The target is a UPF0033 domain-containing protein from the Terrabacteria group. Its binding site, approached here by a nanobody, is one face of a helix and the loop leading into it, plus part of the N-terminal stretch.

Target sequence: MSLFDRFIKPLVDRPDLPHLAASAPTAVATAEPRRYRLDTLGQVCPFPLVEAKQAIAQIDSGDELVIDFDCTQATDSIPNWAASAGHEVTEFNATGDASWTITVKKA

Starting nanobody: QLQLVESGGGLVQAGGSMRLSCAASRNIDNLYMGWHRQAPGKQRELVAKIYEEYTSYADSVKGRFTISRDNTKNTVYLQMNSLKVEDTAVYYCAAFDFDDYTTYWGQGTQVTVSS

Folding the sequences together gives this model.
């Protein structure tokens, strides 16, 4: 069992893809980005960053990791890490007096 | 590959102390490591974790348990003080390796706290 399995959950996908009978023998691979939630509320610094690094290693290029955290240092350390690793921050919002959500898209 | 071997478990009286060791088969400098436990009929739960000099603990063990590491011995320790009957469980060492993106688990060591 992976440590990762208890800290990251996929966000709910939309199951509205139509059932079409169009079958092509050559499939064009359509990689749809997935979004994963990483809940680090209650984790002391620097563990939100450490958990983010662990989680991003487990997802594919183009996927997004949505991180909830309440460690103030992570408001700097997660965006700085993402930039230095070549990832993209696509969302960063306060969710309370001392809590935030940040979305990191894997390069 | 990484192999983790726990040792140090056994029978101890409530109020006593015990130290668990987790020996790794290679360098642990950049590993994210921790101790988990599973009591009979319960789900496995995180007890303590360590990355570099940083540590974190489950609320139920704060002030009683201490995680530490000795990188020269490739070993992580769990010092357990003021043991309670509810600390009885199989204790597992775990490590995440950022180089191969894999979580490794030891086989576990039994800790039994008698009243």
């Amino acid at each position: 069992m992976s440590l990762f399995d208890r800290f990251i959950k996929p966000l709910v996908d939309r199951p509205d893809l139509p059932h079409l009978a169009a079958s092509a023998p050559t499939a064009v691979a359509t990689a749809e980005p997935r979004r994963y939630r990483l809940d680090t509320l209650g984790q002391v610094c620097p563990f939100p960053l450490v958990e983010a690094k662990q989680a991003i290693a487990q997802i594919d290029s183009g996927d997004e990791l949505v991180i909830d955290f309440d460690c103030t240092q992570a408001t700097d350390s997660i965006p700085n890490w993402a930039a230095s690793a070549g990832h993209e921050v696509t969302e960063f919002n306060a969710t309370g007096d001392a809590s935030w959500t940040i979305t990191v898209k894997k390069a | 590959q990484l192999q983790l071997v726990e040792s140090g478990g056994g029978l101890v009286q409530a109020g006593g102390s015990m130290r668990l060791s987790c020996a790794a088969s290679r360098n642990i400098d950049n590993l994210y490591m921790g101790w988990h436990r599973q009591a009979p009929g319960k789900q496995r739960e995180l007890v303590a974790k360590i990355y570099e000099e940083y540590t974190s603990y489950a609320d139920s063990v704060k002030g009683r348990f201490t995680i530490s590491r000795d990188n020269t011995k490739n070993t992580v320790y769990l010092q357990m003080n003021s043991l309670k009957v509810e600390d009885t469980a199989v204790y597992y060492c775990a490590a995440f390796d950022f180089d191969d993106y894999t979580t490794y688990w030891g086989q576990g060591t039994q800790v039994t706290v008698s009243s």

Numbering runs sequentially along each chain, not by an antibody scheme. Every structure and every verdict on binding comes from prediction rather than measurement.

The target's loop presents Gln43, Val44 and Pro46, and its helix presents nonpolar Phe47, Val50 and Ala57 among polar Glu51, Lys53 and Gln54. The nanobody meets the loop and the start of the helix with CDR2, the middle of the helix with Tyr32 of CDR1, and the later turns with CDR3. Each mutant is made from and compared with the reference, the best design so far, which is initially the starting nanobody.

What do Tyr51Phe + Tyr54Ser + Thr55Lys + Thr103Ile, in CDR2 and CDR3, do to the interface?

Result: The modelled interface deteriorates. Phe51 still touches target Val50 and Ser54 still meets target Pro46 and Phe47, while position 103 trades target Leu3 for Phe4. Serine may cover that nonpolar patch too thinly, but no mutation can be singled out.

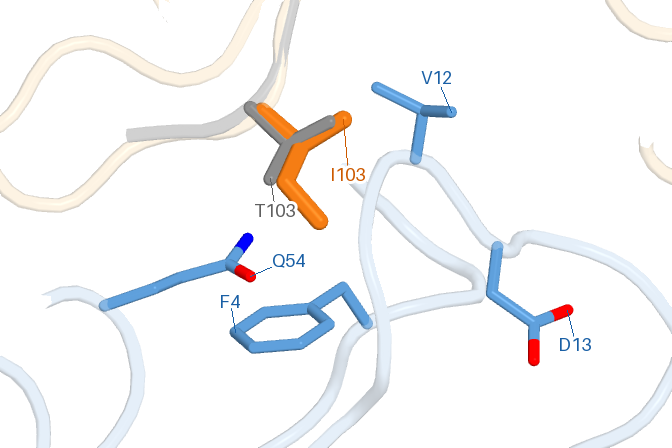
Thr103Ile near target Phe4 and Gln54, overlaid on the new pose, with the old side chain gray, the new one orange and target residues blue. Dashes in these pictures mark polar contacts in a single prediction; the description keeps to bonds found in a majority of the models.

How does Phe98Arg, in CDR3, fare?

Result: The mutant is far less likely to bind, by the model. Phe98 lies against target Val50, Lys53 and Gln54, whereas the arginine mutant cannot be placed reliably. A positive charge beside the target's lysine is plausibly unwelcome.

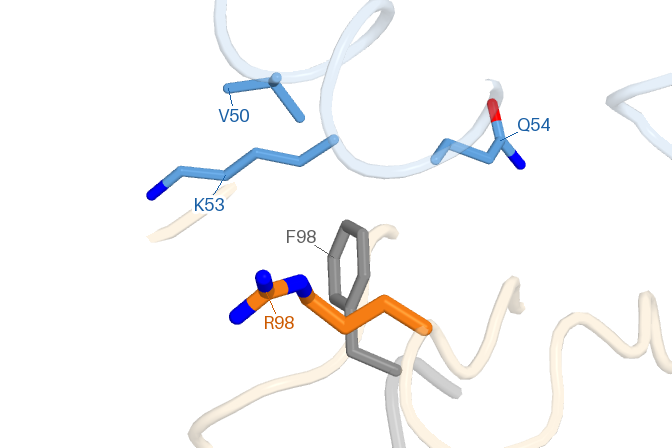
Phe98Arg laid onto the earlier pose, beside target Val50, Lys53 and Gln54.

What follows from Tyr32Ser + Ser56Leu, in CDR1 and CDR2?

Result: The pair greatly underperforms in silico and yields no trustworthy pose. In the reference, Tyr32 spans target Phe47, Val50, Glu51 and Gln54, hydrogen-bonding to the glutamate, and Ser56 rests on target Phe47. Losing the ring, crowding position 56, or both could be responsible.

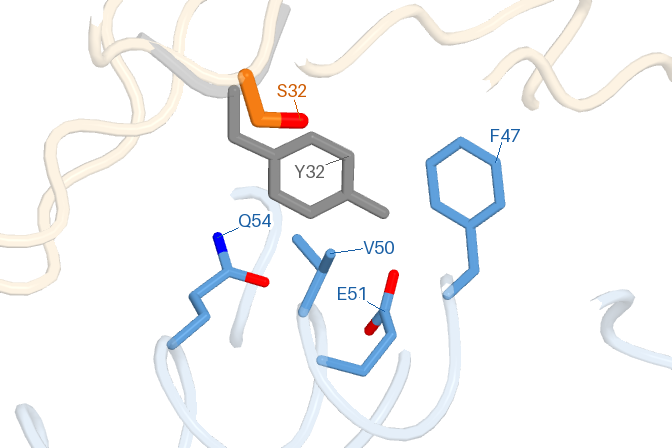
Tyr32Ser laid onto the earlier pose, with target Phe47, Val50, Glu51 and Gln54.

How does the complex respond to Ser56Tyr + Phe96Ser, in CDR2 and CDR3?

Result: These mutations are predicted to destabilize it severely, leaving its arrangement uncertain. A bulky ring replaces the small serine beside target Phe47, and the ring lying on target Gln54 disappears. Either could spoil the fit.

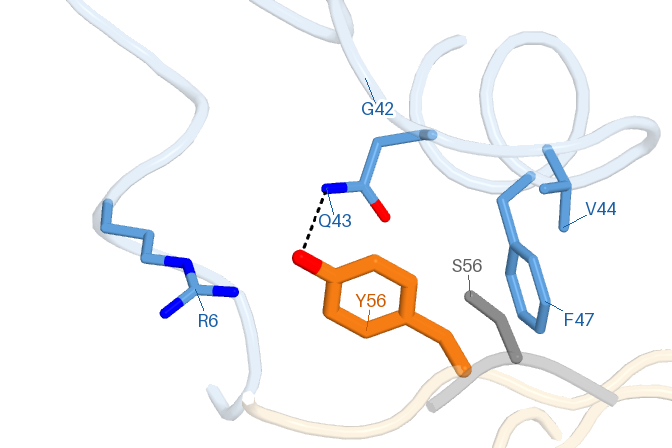
Ser56Tyr with target Gln43, Val44 and Phe47.

What happens with Ile28Leu + Tyr54Met + Phe98Leu + Thr103Asn, spread over all three CDRs?

Result: The modelled interface improves, and this mutant becomes the reference. Met54 keeps the tyrosine's contacts with target Pro46 and Phe47, Leu98 keeps target Val50 and Lys53 but releases Gln54, and position 103 leaves target Leu3 to hydrogen-bond with that glutamine. Position 28 has no lasting contact either way.

Nearby, binder Tyr51 gains target Pro46 and binder Phe96 gains target Lys53 and Ala57, although Tyr32 loses target Gln54. Flexible nonpolar side chains and an amide partner for the glutamine may seat the loops better, but the credit belongs to the set.

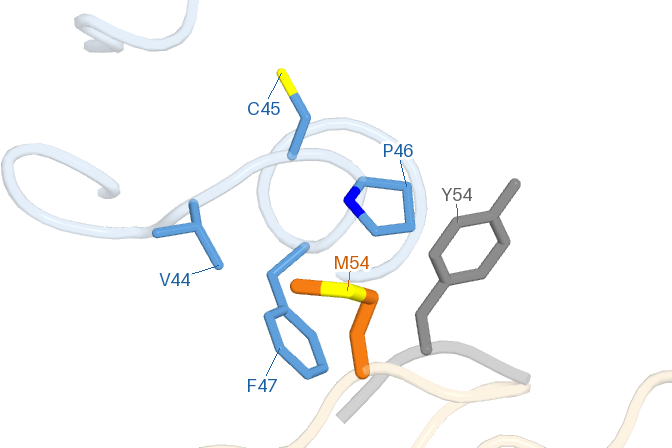
Tyr54Met with target Val44, Cys45, Pro46 and Phe47.

What is the effect of Lys49His + Phe96Met, in CDR2 and CDR3?

Result: A much weaker binder is expected, with no dependable pose. Lys49 normally forms a salt bridge with target Glu51, hydrogen-bonds to target Gln43 and lies along target Phe47. Shorter, mostly neutral histidine is unlikely to do all this, and methionine lacks the flat face that Phe96 lays on the target helix.

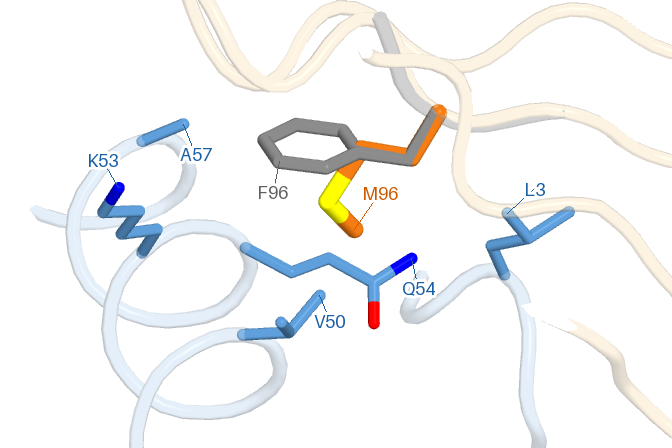
Phe96Met laid onto the earlier pose, near target Lys53, Gln54 and Ala57.

How does Tyr32Leu + Met54Tyr + Ser56Leu + Asn103Thr, across the three CDRs, compare?

Result: It underperforms in silico by a wide margin. The pose moves, Leu32 retains only target Val50, and the hydrogen bonds from binder positions 32, 49 and 103 vanish. Tyr54 still covers target Pro46 and Phe47, and Leu56 adds target Gln43, but this packing apparently cannot replace what is lost.

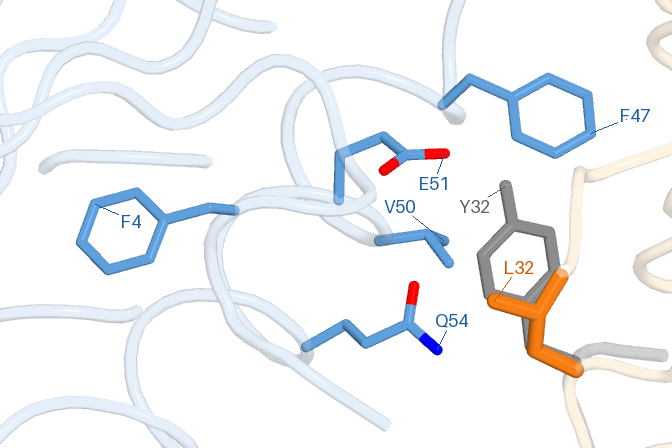
Tyr32Leu with target Phe47, Val50, Glu51 and Gln54.

What does Tyr101Thr, in CDR3, do?

Result: The mutant is expected to be a stronger binder, and the mutation is carried forward. Tyr101 touches target Lys53, Ile56 and Ala57 and hydrogen-bonds to target Trp81, while threonine only grazes Ala57. As the nanobody resettles, Tyr32 regains target Gln54 and Leu98 eases off target Val50. The lost contacts do not explain the gain, though a smaller residue may allow better overall seating.

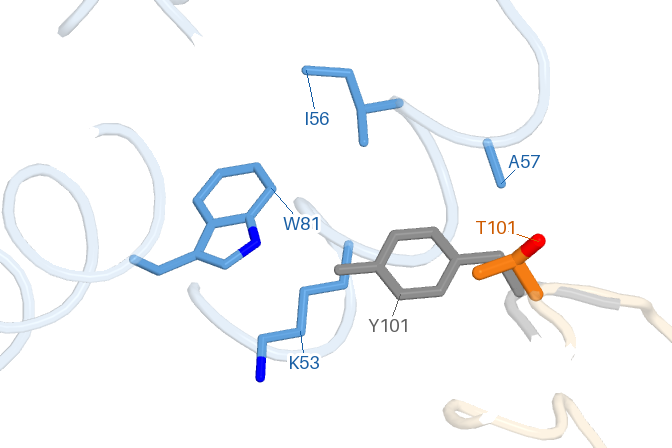
Tyr101Thr with target Lys53, Ile56, Ala57 and Trp81.

What comes of Tyr32Asn, in CDR1?

Result: Binding becomes less likely, by the model. Asn32 touches target Val50 and hydrogen-bonds to target Glu51 and Gln54, but loses the ring's contact with target Phe47. Although the shifted pose adds contacts elsewhere, hydrogen bonds seem an incomplete substitute for aromatic packing.

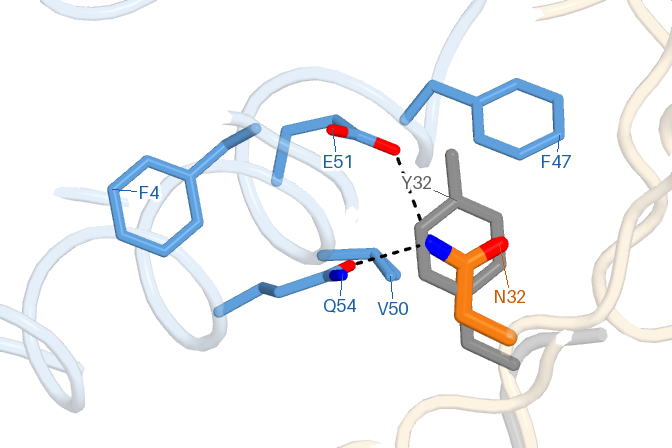
Tyr32Asn with target Phe47, Val50, Glu51 and Gln54.

How does Gly34Pro + Met54Asp, in CDR1 and CDR2, fare?

Result: The pair is predicted to destabilize the complex. Met54 in this reference covers target Val44, Pro46 and Phe47. Aspartate loses the valine and brings a charge to a nonpolar patch. Position 34 stays out of contact, though proline could strain the nanobody's backbone.

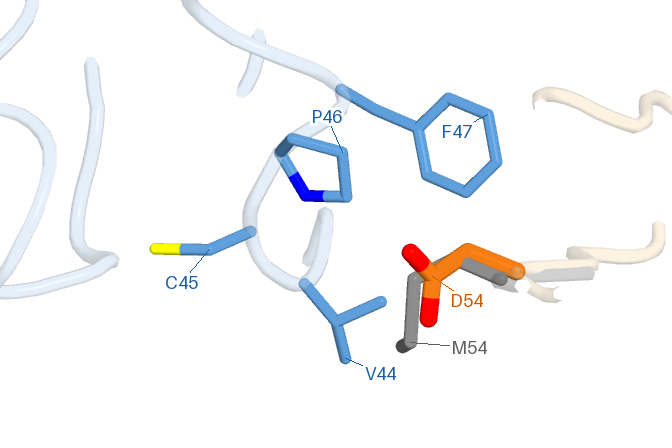
Met54Asp with target Val44, Pro46 and Phe47.

What follows from Met33Val + Met54Trp + Ser56Met + Ala94Trp, involving every CDR?

Result: The modelled interface deteriorates sharply. Trp54 gives up target Val44, Met56 adds target Gln43 and Val44, Trp94 newly reaches target Gln54, and position 33 remains uninvolved. The pose changes and Tyr32 loses target Gln54, suggesting that the added bulk displaces the nanobody.

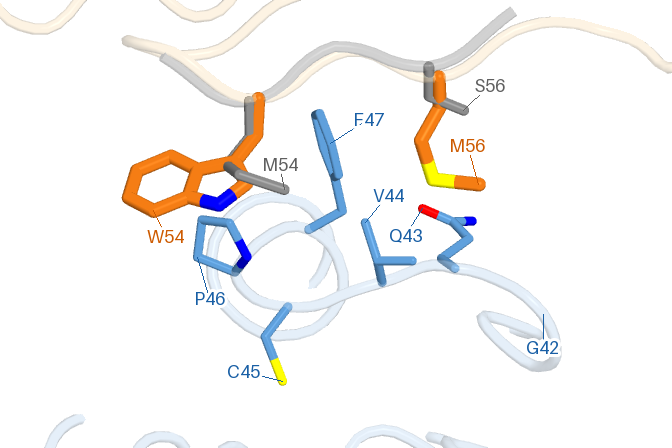
Met54Trp + Ser56Met along target residues Gly42 to Phe47.

What is the effect of Lys49Leu, in CDR2?

Result: This mutant is expected to bind far more weakly, and it finds no convincing pose. Leucine might still pack against target Phe47, but it cannot make lysine's salt bridge to target Glu51 or hydrogen bond to target Gln43. The charged tip therefore appears central.

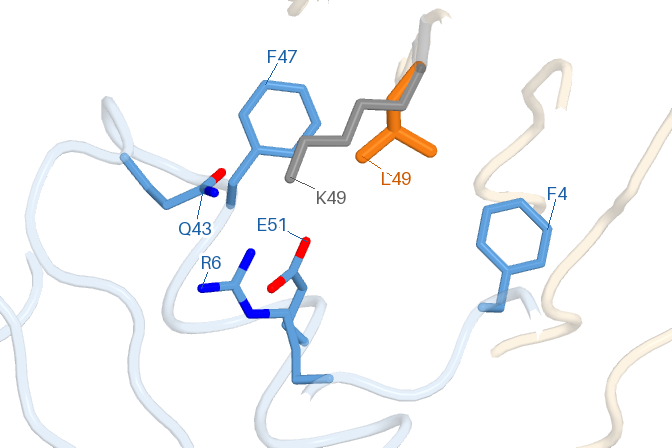
Lys49Leu laid onto the earlier pose, with target Gln43, Phe47 and Glu51.

What happens with Gly34Leu + Leu98Asp, in CDR1 and CDR3?

Result: The mutant underperforms heavily in silico. Where Leu98 only brushes target Val50 and Lys53, Asp98 forms a salt bridge with that lysine, and Leu34 reaches target Leu3 and Phe4, which glycine does not. However, the nanobody moves and Phe96 loses target Ala57, so the new contacts may come at the expense of overall fit.

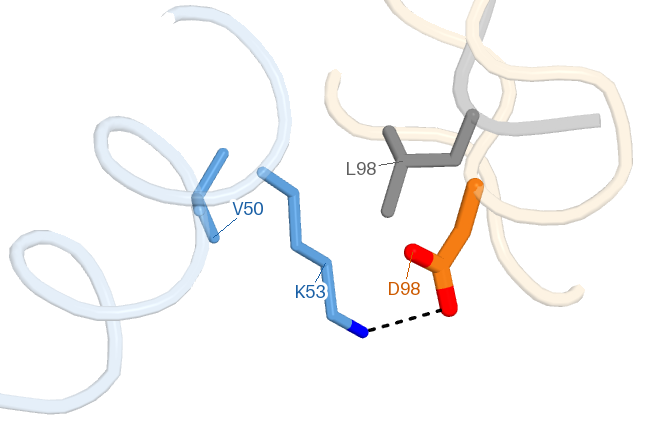
Leu98Asp with target Val50 and Lys53.

How does the complex respond to Phe96Tyr + Asn103Met, both in CDR3?

Result: Strong destabilization is predicted, and no reliable pose emerges. Tyrosine adds a hydroxyl to a ring lying against target Lys53, Gln54 and Ala57, while methionine removes the amide that hydrogen-bonds to Gln54. Their effects cannot be separated.

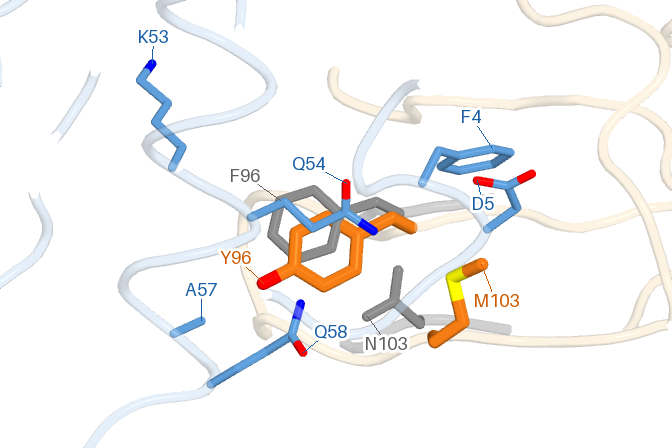
Phe96Tyr + Asn103Met with target Lys53, Gln54, Ala57 and Gln58.

What does Leu98Phe, restoring the starting CDR3 residue, do?

Result: The modelled interface deteriorates. Phenylalanine turns leucine's light touch into packing against target Val50, Lys53 and Gln54, and Thr101 settles on target Ala57. Yet in the altered pose Tyr51 loses target Pro46, and Phe96 loses target Lys53 and Ala57. The larger ring seems to compete with its neighbours.

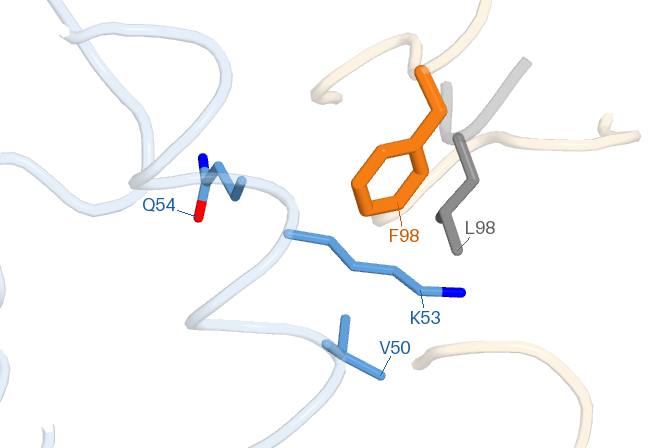
Leu98Phe with target Val50, Lys53 and Gln54.

What comes of Gly34Thr + Ala94Leu, in CDR1 and CDR3?

Result: The mutant outperforms the reference in silico and replaces it. Neither original residue makes lasting contact with the target. Thr34 makes none either, and Leu94 just grazes target Gln54 as the pose adjusts. The contacts do not explain the gain, which might come from packing within the nanobody.

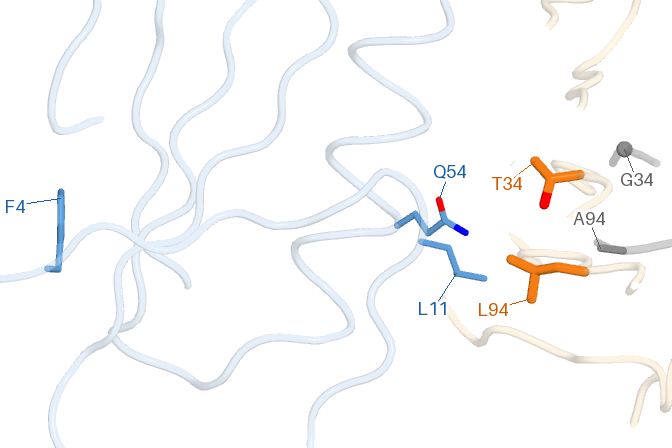
Gly34Thr + Ala94Leu with target Phe4, Leu11 and Gln54.

How does Tyr32Ile + Tyr51Leu, in CDR1 and CDR2, compare?

Result: By the model, it is much less likely to bind, and its placement is unresolved. Branched aliphatic side chains replace the ring that hydrogen-bonds to target Glu51 and the ring covering target Pro46 and Val50, probably thinning the centre of the interface.

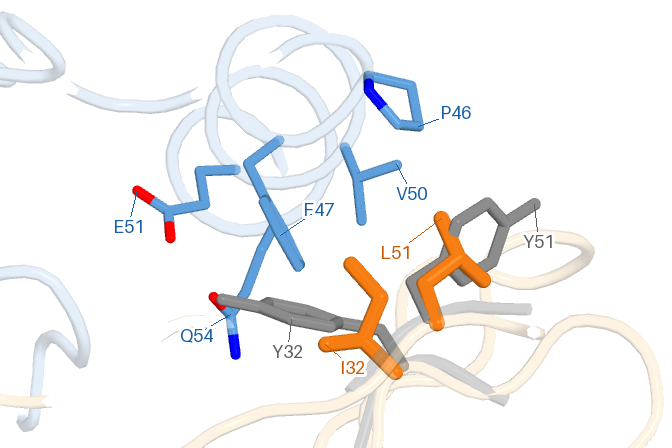
Tyr32Ile + Tyr51Leu laid onto the earlier pose, with target Pro46, Phe47, Val50 and Glu51.

What is the effect of Leu94Tyr, in CDR3?

Result: A weaker binder is expected. Tyrosine hydrogen-bonds to target Gln54, which leucine only skims, but the pose moves and that glutamine loses both its packing with binder Tyr32 and its hydrogen bond with binder Asn103. The exchange appears unfavorable.

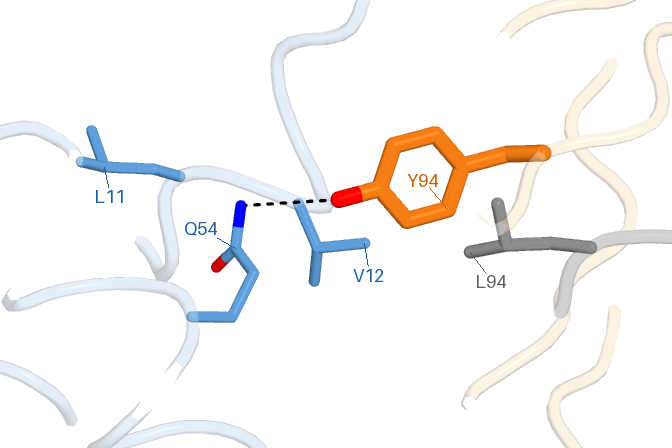
Leu94Tyr with target Leu11, Val12 and Gln54.

How does Tyr32Ile, in CDR1, fare alone?

Result: It is predicted to destabilize the complex greatly, with no credible pose even though binder Tyr51 remains. Isoleucine cannot hydrogen-bond to target Glu51 and probably cannot match the ring's reach across target Phe47, Val50 and Gln54.

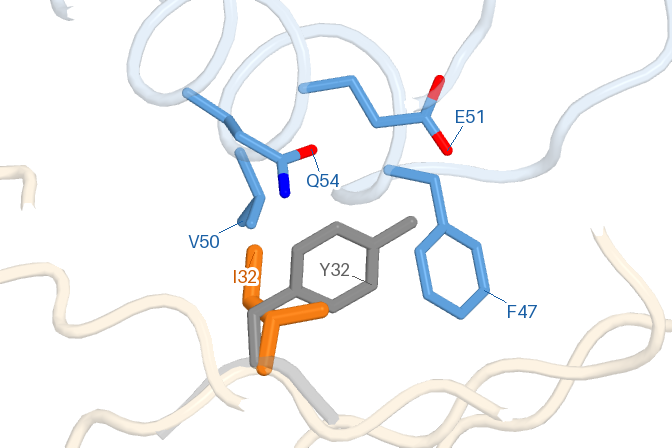
Tyr32Ile laid onto the earlier pose, with target Phe47, Val50, Glu51 and Gln54.

The best design overall carries Ile28Leu + Gly34Thr + Tyr54Met + Ala94Leu + Phe98Leu + Tyr101Thr + Thr103Asn. It far outperforms the starting nanobody in silico, and its interface is predicted with confidence.

Final nanobody: QLQLVESGGGLVQAGGSMRLSCAASRNLDNLYMTWHRQAPGKQRELVAKIYEEMTSYADSVKGRFTISRDNTKNTVYLQMNSLKVEDTAVYYCLAFDLDDTTNYWGQGTQVTVSS

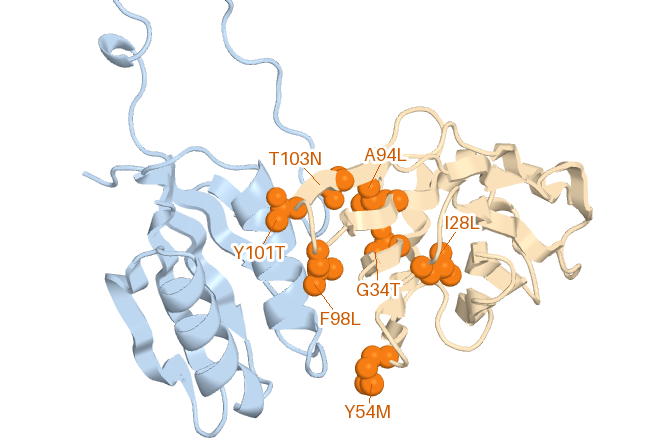
The final complex, with the target pale blue, the binder pale orange and side chains that differ from the start as orange spheres.

Against this target, the predictions favor a binder built around Tyr32 and Lys49. The tyrosine supplies a ring across target Phe47 and Val50 and a hydrogen bond to target Glu51, while the lysine supplies a long, positively charged side chain for target Glu51 and Gln43. Around them, the favored design has aromatic Tyr51, flexible nonpolar Met54 and small polar Ser56 at the target's loop and first helical turn, with Phe96 lying along the helix and Asn103 hydrogen-bonding to target Gln54. These five preferences are less certain because they rest on combined mutations. At the edge, framework His36 and Trp105 touch target Leu11, and the binder's own Gln43 hydrogen-bonds to target Lys9.

Elsewhere in CDR3, the predictions favor moderate size over aromatic bulk: leucine at 94 (introduced with threonine at 34 in CDR1), leucine at 98 and threonine at 101. They disfavor replacing Tyr32 or Lys49, as well as mutants with a charge at 54 or 98 or a large residue at 56. Above all, they give little reward to an added contact that pulls the central residues from their places.